Fitting a helical minibinder to a helix-turn-helix protein

A tyrosine stands in the middle of the site, offering a ring to pack against and a hydroxyl for hydrogen bonding. It belongs to the target, a helix-turn-helix domain-containing protein from Micromonospora, and the binder facing it has 74 residues in two helices. All structures and effects on binding here come from computation, not measurement.

Target sequence: MPEIARRAGVGQATIYRHFPDRRALAEAVVTYQVDRLENVAATVDHPAAFRALLLEVLRTQVAMRSLVPLALKLEQGSRDRLQHRVIAALTGPLRRAQAGGHVRADLAPADLALLFAMVHGAAEAGVAAERSVDLLLDGVFCSPA

Starting binder: MSKIREELYELLKDLFDKIADLIDEMEEEMEKEAEKSDDKDEAKDEARELEKLIDELLEQMEEIYEKFARELNN

A model of the two together, with the target as the first chain:
């Protein structure tokens, strides 16, 4: 087991050890990914990195689309809480990026929720979801050249 | 840098696909276990092996997330 897994993921092996059905296993995997994304967001502290951080978060949503059918039977409250955790983790980096002039000042956490919904819709429609993330971010962030 | 993050993303995507496949396969083995009482121990052993593979893939994902964090701070 990797050294970092021992330090940070004390409950990881316990979480996945005895799952009663595939829904519970898929839910645990999704919850673990949210934990990892919170950690990534917490370690990114310079304002210029927000676009790249947001890109990786949205791409993780796309990458998890194979698990989405398994996890869609999650209780409605559980899905909402996981999304709120991700948005909350991005709020600090967002405000720092805005203060540094890297992100428009009027972008709110609710707009992040809209981006997640748009990417979810593209993934559900079976279109090129990775491309949709790139296009959305190009539209949200000013391109100097 | 952007190329490294693209490679990490492709690995992450591949690992999620494998985990989803393993979860489906685990359910199939559990169904076989319920239908073939004579081979119950064999099906139980197969499900346990699939669970171990999922754990190994999750460990690889931890390394990917660590590399993501390092790339974002550069």
């Amino acid at each position: 087991m990797p050294e970092i897994a021992r330090r940070a993921g004390v409950g990881q092996a316990t979480i996945y050890r005895h799952f009663p059905d595939r829904r519970a296993l898929a839910e645990a995997v999704v919850t673990y990914q949210v934990d990892r994304l919170e950690n990534v967001a917490a370690t990114v502290d310079h304002p210029a990195a927000f676009r790249a951080l947001l890109l990786e978060v949205l791409r993780t949503q796309v990458a998890m689309r194979s698990l989405v059918p398994l996890a869609l039977k999650l209780e409605q409250g559980s899905r909402d809480r996981l999304q709120h955790r991700v948005i909350a983790a991005l709020t600090g980096p967002l405000r720092r990026a805005q203060a540094g002039g890297h992100v428009r000042a009027d972008l709110a956490p609710a707009d992040l929720a809209l981006l997640f919904a748009m990417v979810h819709g593209a993934a559900e429609a079976g279109v090129a979801a990775e491309r949709s993330v790139d296009l959305l971010l190009d539209g949200v962030f000013c391109s100097p050249a | 840098m952007s190329k490294i993050r693209e490679e990490l993303y492709e690995l992450l995507k591949d690992l999620f696909d494998k985990i989803a496949d393993l979860i489906d396969e685990m359910e199939e083995e559990m169904e076989k276990e319920a239908e073939k009482s004579d081979d119950k121990d064999e099906a139980k052993d197969e499900a346990r092996e699939l669970e171990k593979l999922i754990d190994e893939l999750l460990e690889q994902m931890e390394e990917i997330y660590e590399k993501f964090a390092r790339e974002l701070n550069n």

Each step changes binder residues in the running best, initially the starting design, and is judged against it.

The first step puts alanine in place of Glu66 and glutamine in place of Asn73. The variant comes out far behind in the prediction, with no reliable placement on the target. Glu66 has no steady contact, while Asn73 hydrogen-bonds to the backbone of target Thr43, a bond that a longer amide may fit poorly.

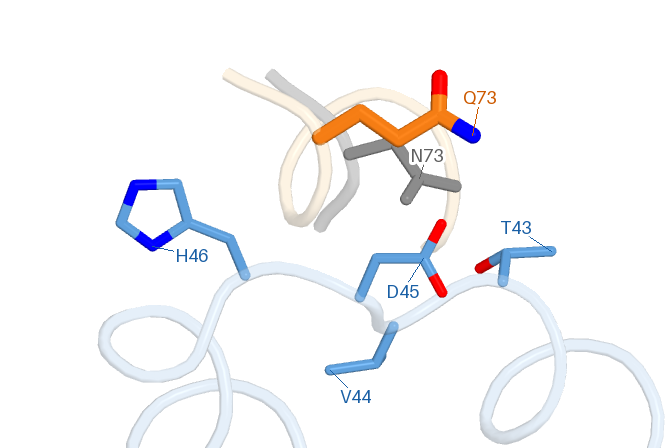
Gln73 in place of Asn near target Thr43 and Asp45, with the old side chain gray, the new orange and target residues blue. Here and below, any dashes link polar atoms that lie close in one sampled model; only those that persist from model to model count as bonds in the text.

Valine in place of Leu58, with arginine in place of Glu59, is expected to hurt greatly, and the binding position becomes uncertain. Leu58 rests against the central tyrosine, target Tyr32, whereas Glu59 only grazes the target. Valine is shorter and less suited to helices, which may matter here.

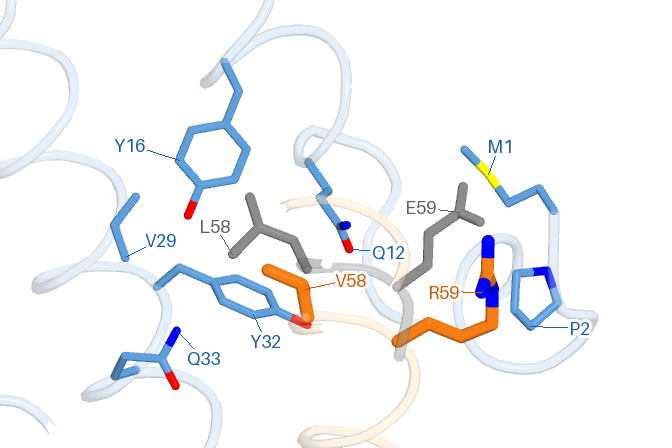
Val58 and Arg59, overlaid on the earlier pose, near target Gln12 and Tyr32.

Next come arginine in place of Met30, phenylalanine in place of Asp55 and aspartate in place of Glu62. This design comes out ahead in the prediction and becomes the running best. Three marginal contacts turn into definite ones. Arg30 hydrogen-bonds to the backbone of target Phe19, Phe55 packs against that same residue, and Asp62 gains a hydrogen bond to target Tyr32 and a salt bridge to target Arg36. Any of them could contribute.

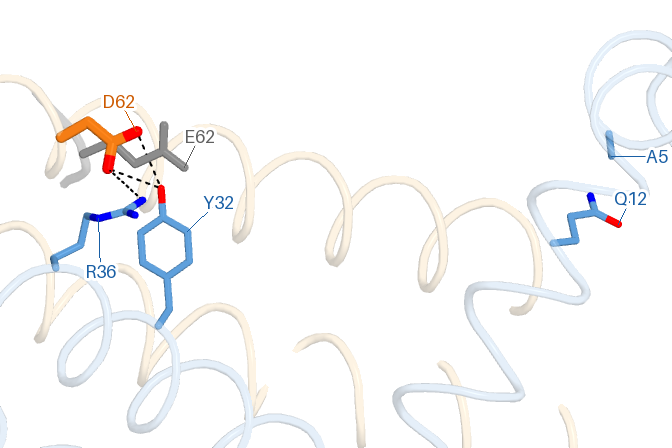
Asp62 in place of Glu near target Tyr32 and Arg36.

With isoleucine in place of Ala47 and asparagine in place of Met61, the design scores about level, and neither is kept. Asn61 gains a hydrogen bond to target Gln33, and Ile47 makes no steady contact. Losses elsewhere, including binder Leu72's contact with target Val44, may offset the gain.

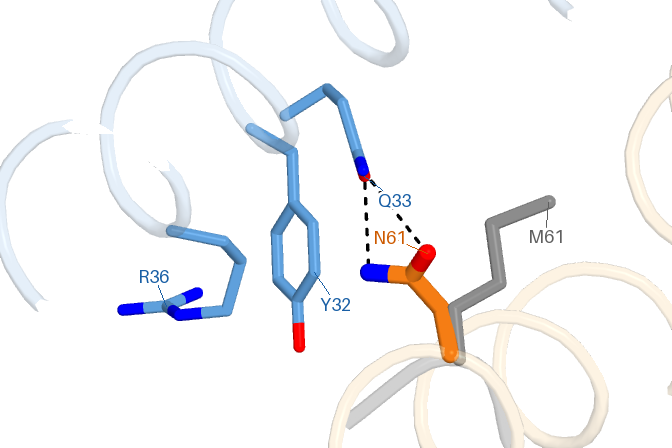
Asn61 in place of Met near target Gln33.

Serine in place of Arg5, phenylalanine in place of Tyr9 and lysine in place of Asp45 together score far below the running best. Ser5 trades a salt bridge with target Glu56 for a hydrogen bond to target Arg59. Phe9 still packs but cannot hydrogen-bond to target Glu130, and binder Glu10 now lies near that like charge. Position 45 has no steady contact either way.

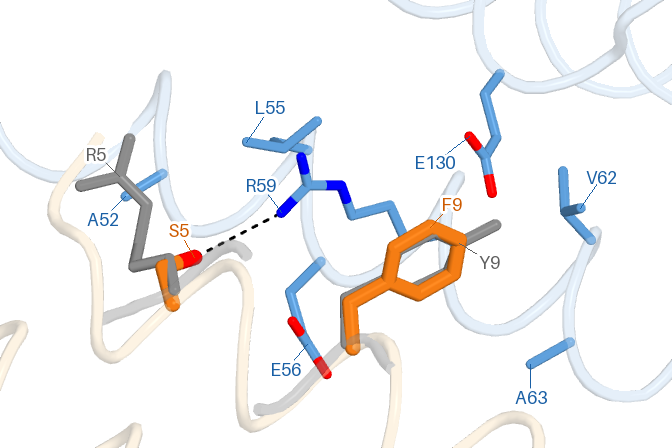
Ser5 and Phe9 near target Glu56, Arg59 and Glu130.

Isoleucine in place of Ala47 returns, now with tyrosine in place of Glu51. The pair is expected to help, and both are carried forward. Glu51 lies against target Phe19, and the tyrosine extends that packing to target Leu25. A ring suits these nonpolar neighbors better than a carboxylate does. It is the likelier contributor, since Ile47 again makes no steady contact.

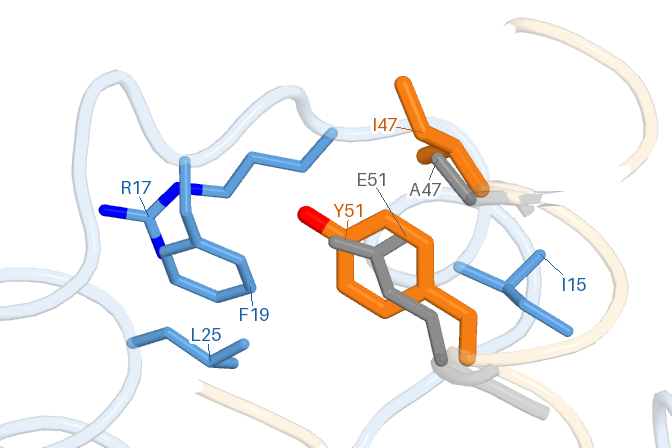
Tyr51 and Ile47 near target Phe19 and Leu25.

A variant with isoleucine in place of both Lys13 and Ala20, and methionine in place of Tyr65, falls far behind in the prediction. It loses the salt bridge from Lys13 to target Glu130 and the hydrogen bonds from Tyr65 to target Gln33 and from Asp17 to target Ser66. Ile20 adds packing on target Leu67, apparently too little to make up for them.

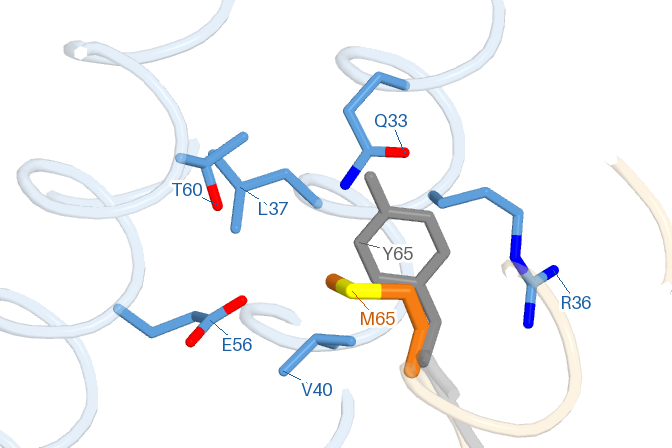
Met65 in place of Tyr near target Gln33, Arg36 and Val40.

Lysine in place of Glu27, asparagine in place of Lys52 and serine in place of Glu59 are expected to hurt badly. Lys27 loses a hydrogen bond to the backbone of target Arg22 and brings positive charge beside that arginine, a plausible penalty. The other two changes thin the packing on target Met1 and Ile4.

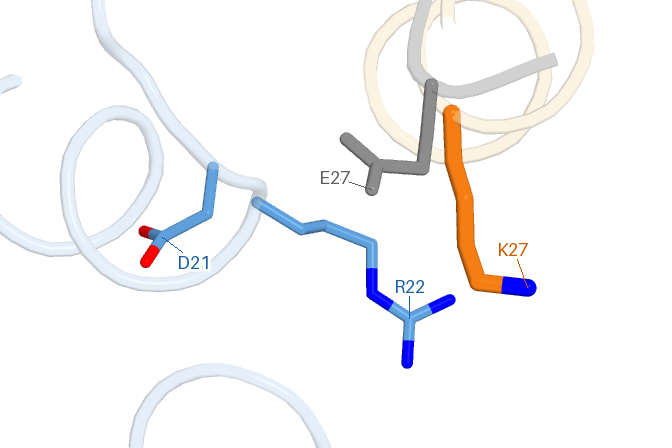
Lys27 in place of Glu near target Asp21 and Arg22.

Serine in place of Asp17, with histidine in place of Phe68, scores far below the running best and yields no dependable complex. Asp17 pairs with target Arg65 and hydrogen-bonds to target Ser66, while Phe68 packs against target Glu56. Serine lacks the charge and histidine is more polar, so either could be responsible.

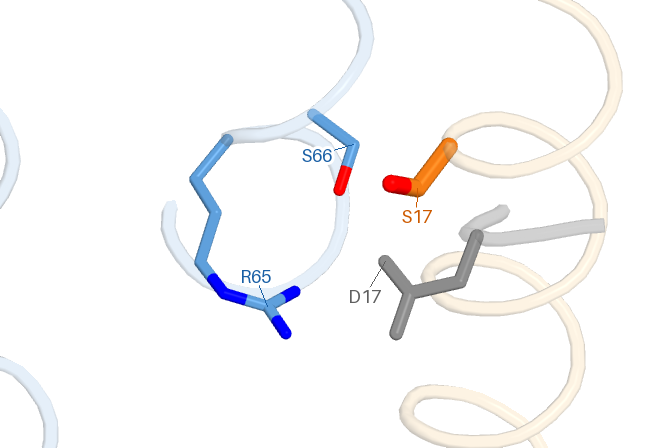
Ser17, overlaid on the earlier pose, near target Arg65 and Ser66.

Tryptophan in place of Leu58 and tyrosine in place of Leu72 leave the design far behind in the prediction, without a settled position. Leu72 nestles among target Val44, Ala52 and Leu53, and Leu58 meets target Tyr32. Large rigid rings may overfill one or both spaces.

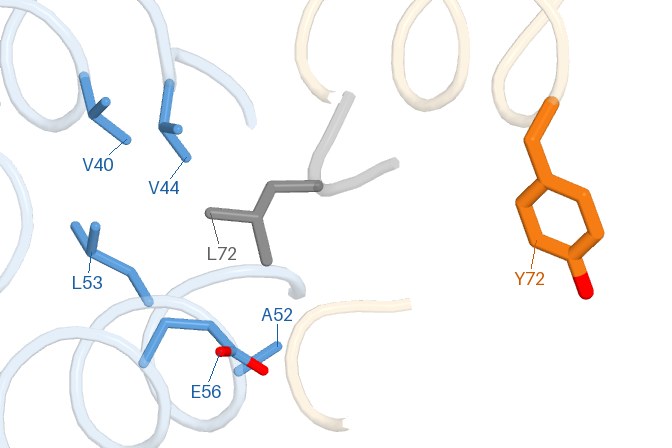
Tyr72, overlaid on the earlier pose, near target Val44, Ala52 and Leu53.

The next step puts tyrosine in place of Asp17, glycine in place of Ala20 and leucine in place of Tyr65. It scores far lower and cannot be placed reliably. The side chains that hydrogen-bond to target Ser66 and Gln33 are both replaced, and glycine may also loosen the first helix.

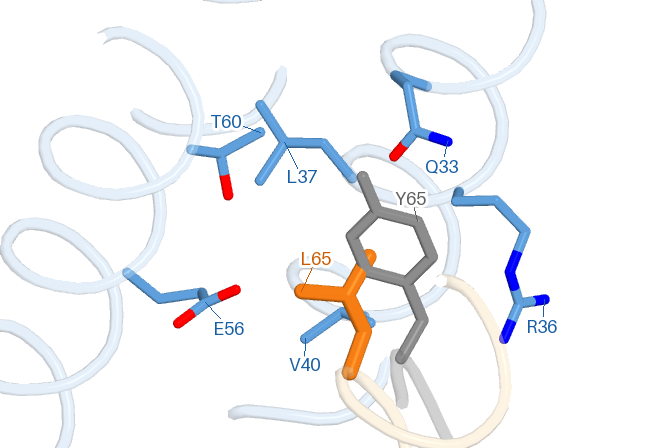
Leu65 in place of Tyr near target Gln33, Arg36 and Val40.

Arginine in place of Glu59, with methionine in place of Phe68, scores above the running best and replaces it. Arg59 gives up packing on target Ile4 and has no steady contact. Met68 still lies against target Glu56, which binder Leu72 now reaches too, so a flexible chain may let this end settle closer. The arginine's presence here also points to valine as the likelier problem in the second step.

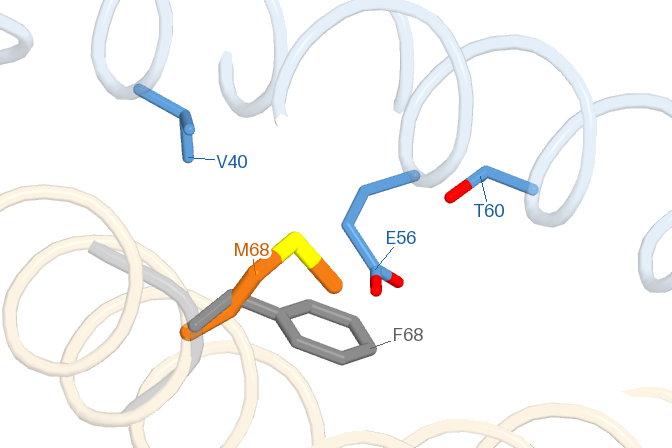
Met68 in place of Phe near target Val40, Glu56 and Thr60.

Serine in place of Arg5 and phenylalanine in place of Tyr9, now without Lys45, come out about even in the prediction and are not kept. Ser5 hydrogen-bonds to target Glu56 and Arg59, and Phe9 packs more broadly, reaching target Val62 and Ala63. The earlier setback may therefore reflect Lys45, though contacts do not explain why and the running best has since changed.

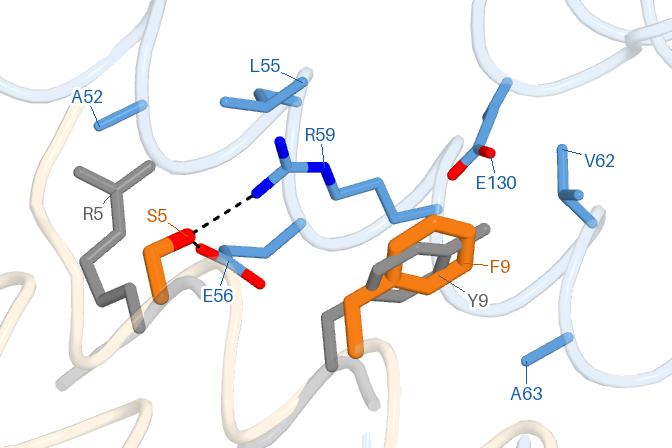
Ser5 and Phe9 near target Glu56, Arg59, Val62 and Ala63.

Tyrosine in place of Met26, histidine in place of Arg30 and phenylalanine in place of Leu72 are expected to hurt severely, and no trustworthy arrangement emerges. Met26 packs on target Leu25, and Arg30 reaches the backbone of target Phe19, which histidine may be too short to do. Once again a ring replaces Leu72, so crowding is also possible.

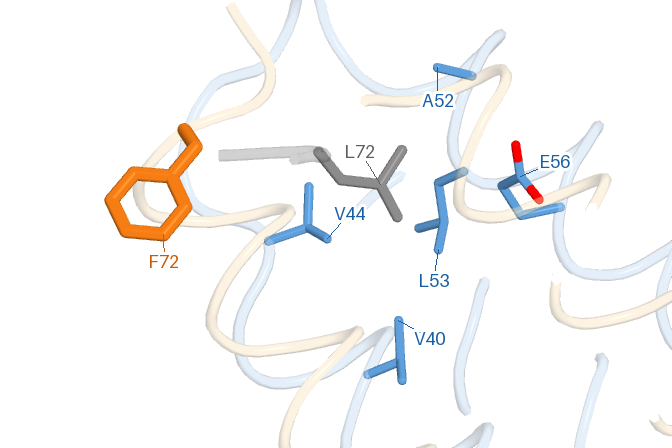
Phe72, overlaid on the earlier pose, near target Val44, Ala52 and Leu53.

Phenylalanine in place of Tyr9, with asparagine in place of Asp24, is expected to make little difference, so the running best stands. Phe9 keeps the packing on target Arg59 and Glu130 without the hydrogen bond. Asn24 turns a salt bridge with target Arg22 into a hydrogen bond. Neither the hydroxyl nor the charge seems essential.

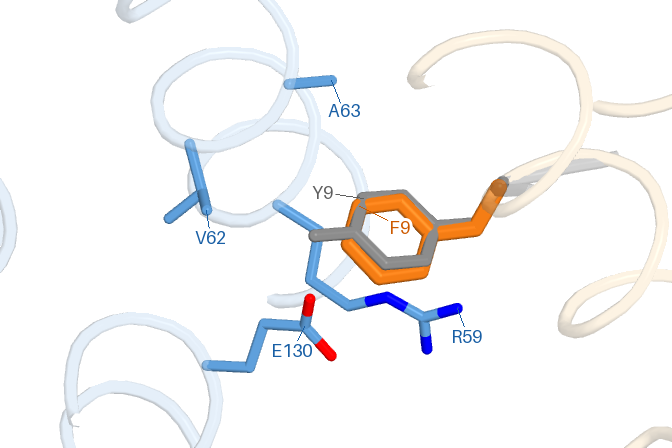
Phe9 in place of Tyr near target Arg59 and Glu130.

Asparagine in place of Asp24, this time with aspartate in place of Arg48, scores about the same and is not adopted. Asn24 again hydrogen-bonds to target Arg22 and also touches target Leu70. Position 48 has no steady contact with either charge, consistent with the tie.

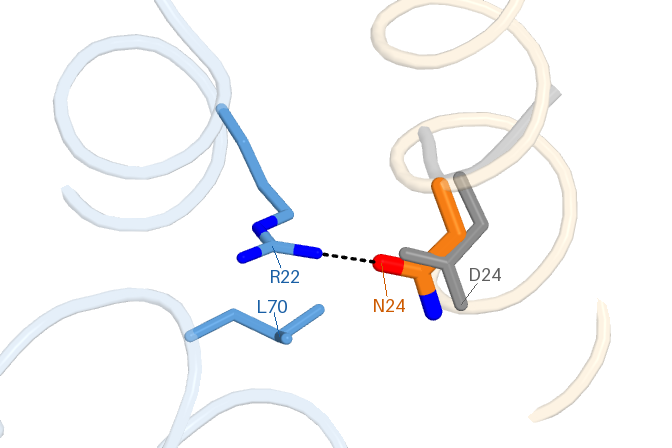
Asn24 in place of Asp near target Arg22 and Leu70.

With aspartate in place of Glu27 and phenylalanine in place of Leu58, the design comes out behind in the prediction. Asp27 swaps a backbone hydrogen bond for a salt bridge with target Arg22. Phe58 keeps target Tyr32 and exchanges target Pro2 for Val29. Meanwhile binder Ile23 and Met26 lose packing around target Arg22, Leu25 and Ala26, suggesting that the first helix is nudged away.

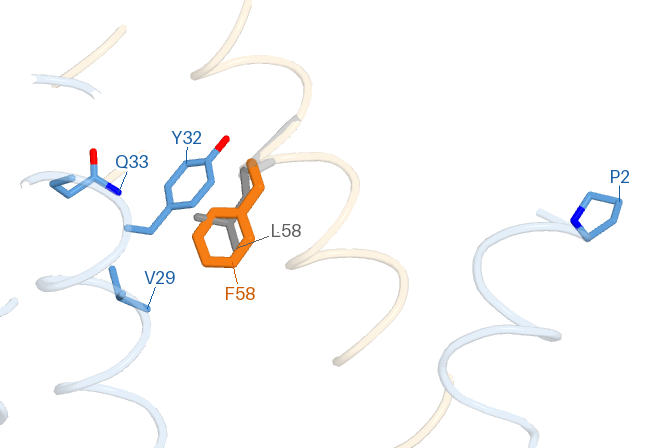
Phe58 in place of Leu near target Pro2, Val29 and Tyr32.

Leucine in place of Glu6 and glutamate in place of Arg30 score far below the running best, with the pose left in doubt. Leucine cannot keep the salt bridge to target Arg59. Glutamate cannot donate a hydrogen bond to the backbone of target Phe19 as arginine can.

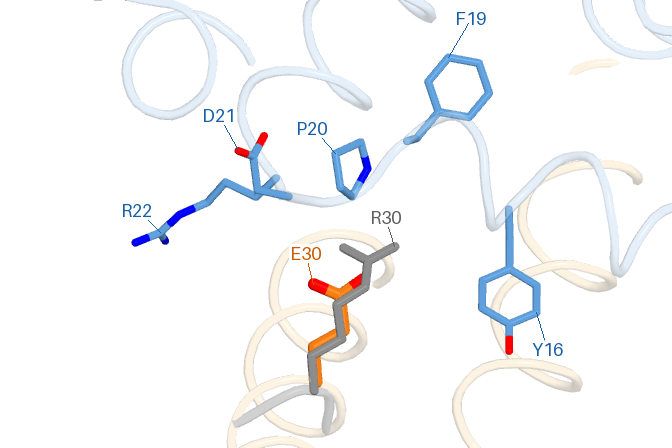
Glu30, overlaid on the earlier pose, near target Phe19, Pro20 and Asp21.

Histidine in place of Asp17, tyrosine in place of Glu27 and isoleucine in place of Asn73 come out far behind in the prediction, with no convincing placement. The original residues hydrogen-bond to target Ser66 and to the backbone at target Arg22, Thr43 and Asp45. Disturbing all these anchors together may be too much.

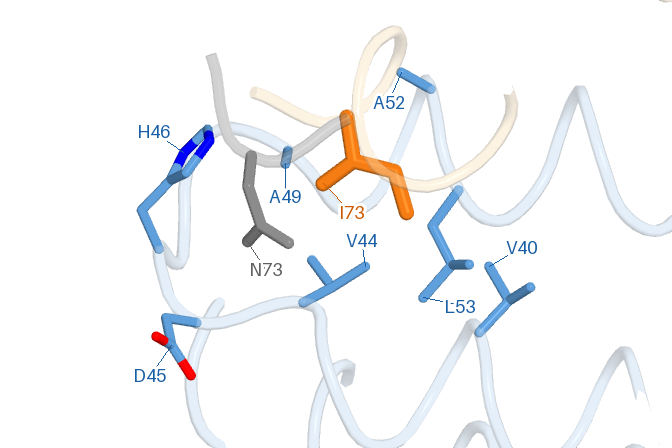
Ile73, overlaid on the earlier pose, near target Val44, Asp45 and His46.

The best design overall carries Arg30, Ile47, Tyr51, Phe55, Arg59, Asp62 and Met68. It scores far above the start, and its predicted interface is confident.

Final binder: MSKIREELYELLKDLFDKIADLIDEMEEEREKEAEKSDDKDEAKDEIRELYKLIFELLRQMDEIYEKMARELNN

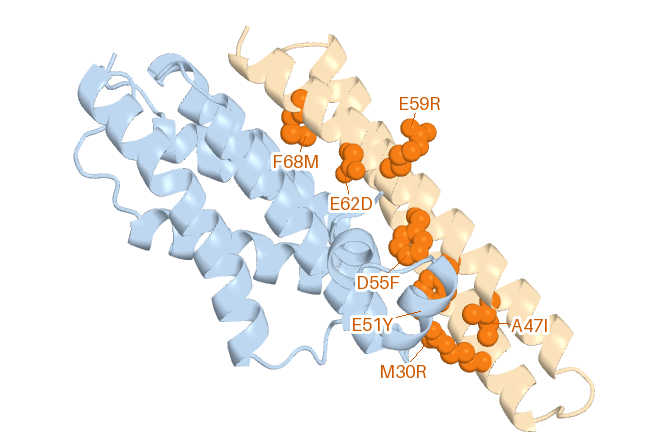
The final complex, with the target pale blue, the binder pale orange and side chains that differ from the start as orange spheres.

The predictions favor a nonpolar core edged with polar anchors, although grouped changes leave individual credit uncertain. Binder Phe16, Ile19 and Ile23, never varied, pack against target residues including Met64, Val29 and Leu25. Rings suit binder positions 51 and 55, which in the final model cover target Tyr16, Leu25, Gln12 and Ile15. Leucine is preferred at 58 against target Tyr32 and at 72 among target Val44, Ala52 and Leu53, with flexible methionine at 68.

The favored polar anchors on the binder are Asp17 for target Ser66, Asp62 for target Tyr32, Tyr65 for target Gln33, and Glu27, Arg30 and Asn73 for the target's backbone. Position 9 accepts phenylalanine, and position 24 a neutral amide. The predictions argue against rings at 58 or 72, shortening Leu58, reversing the charge at 27 or 30, and trading those anchors for nonpolar packing.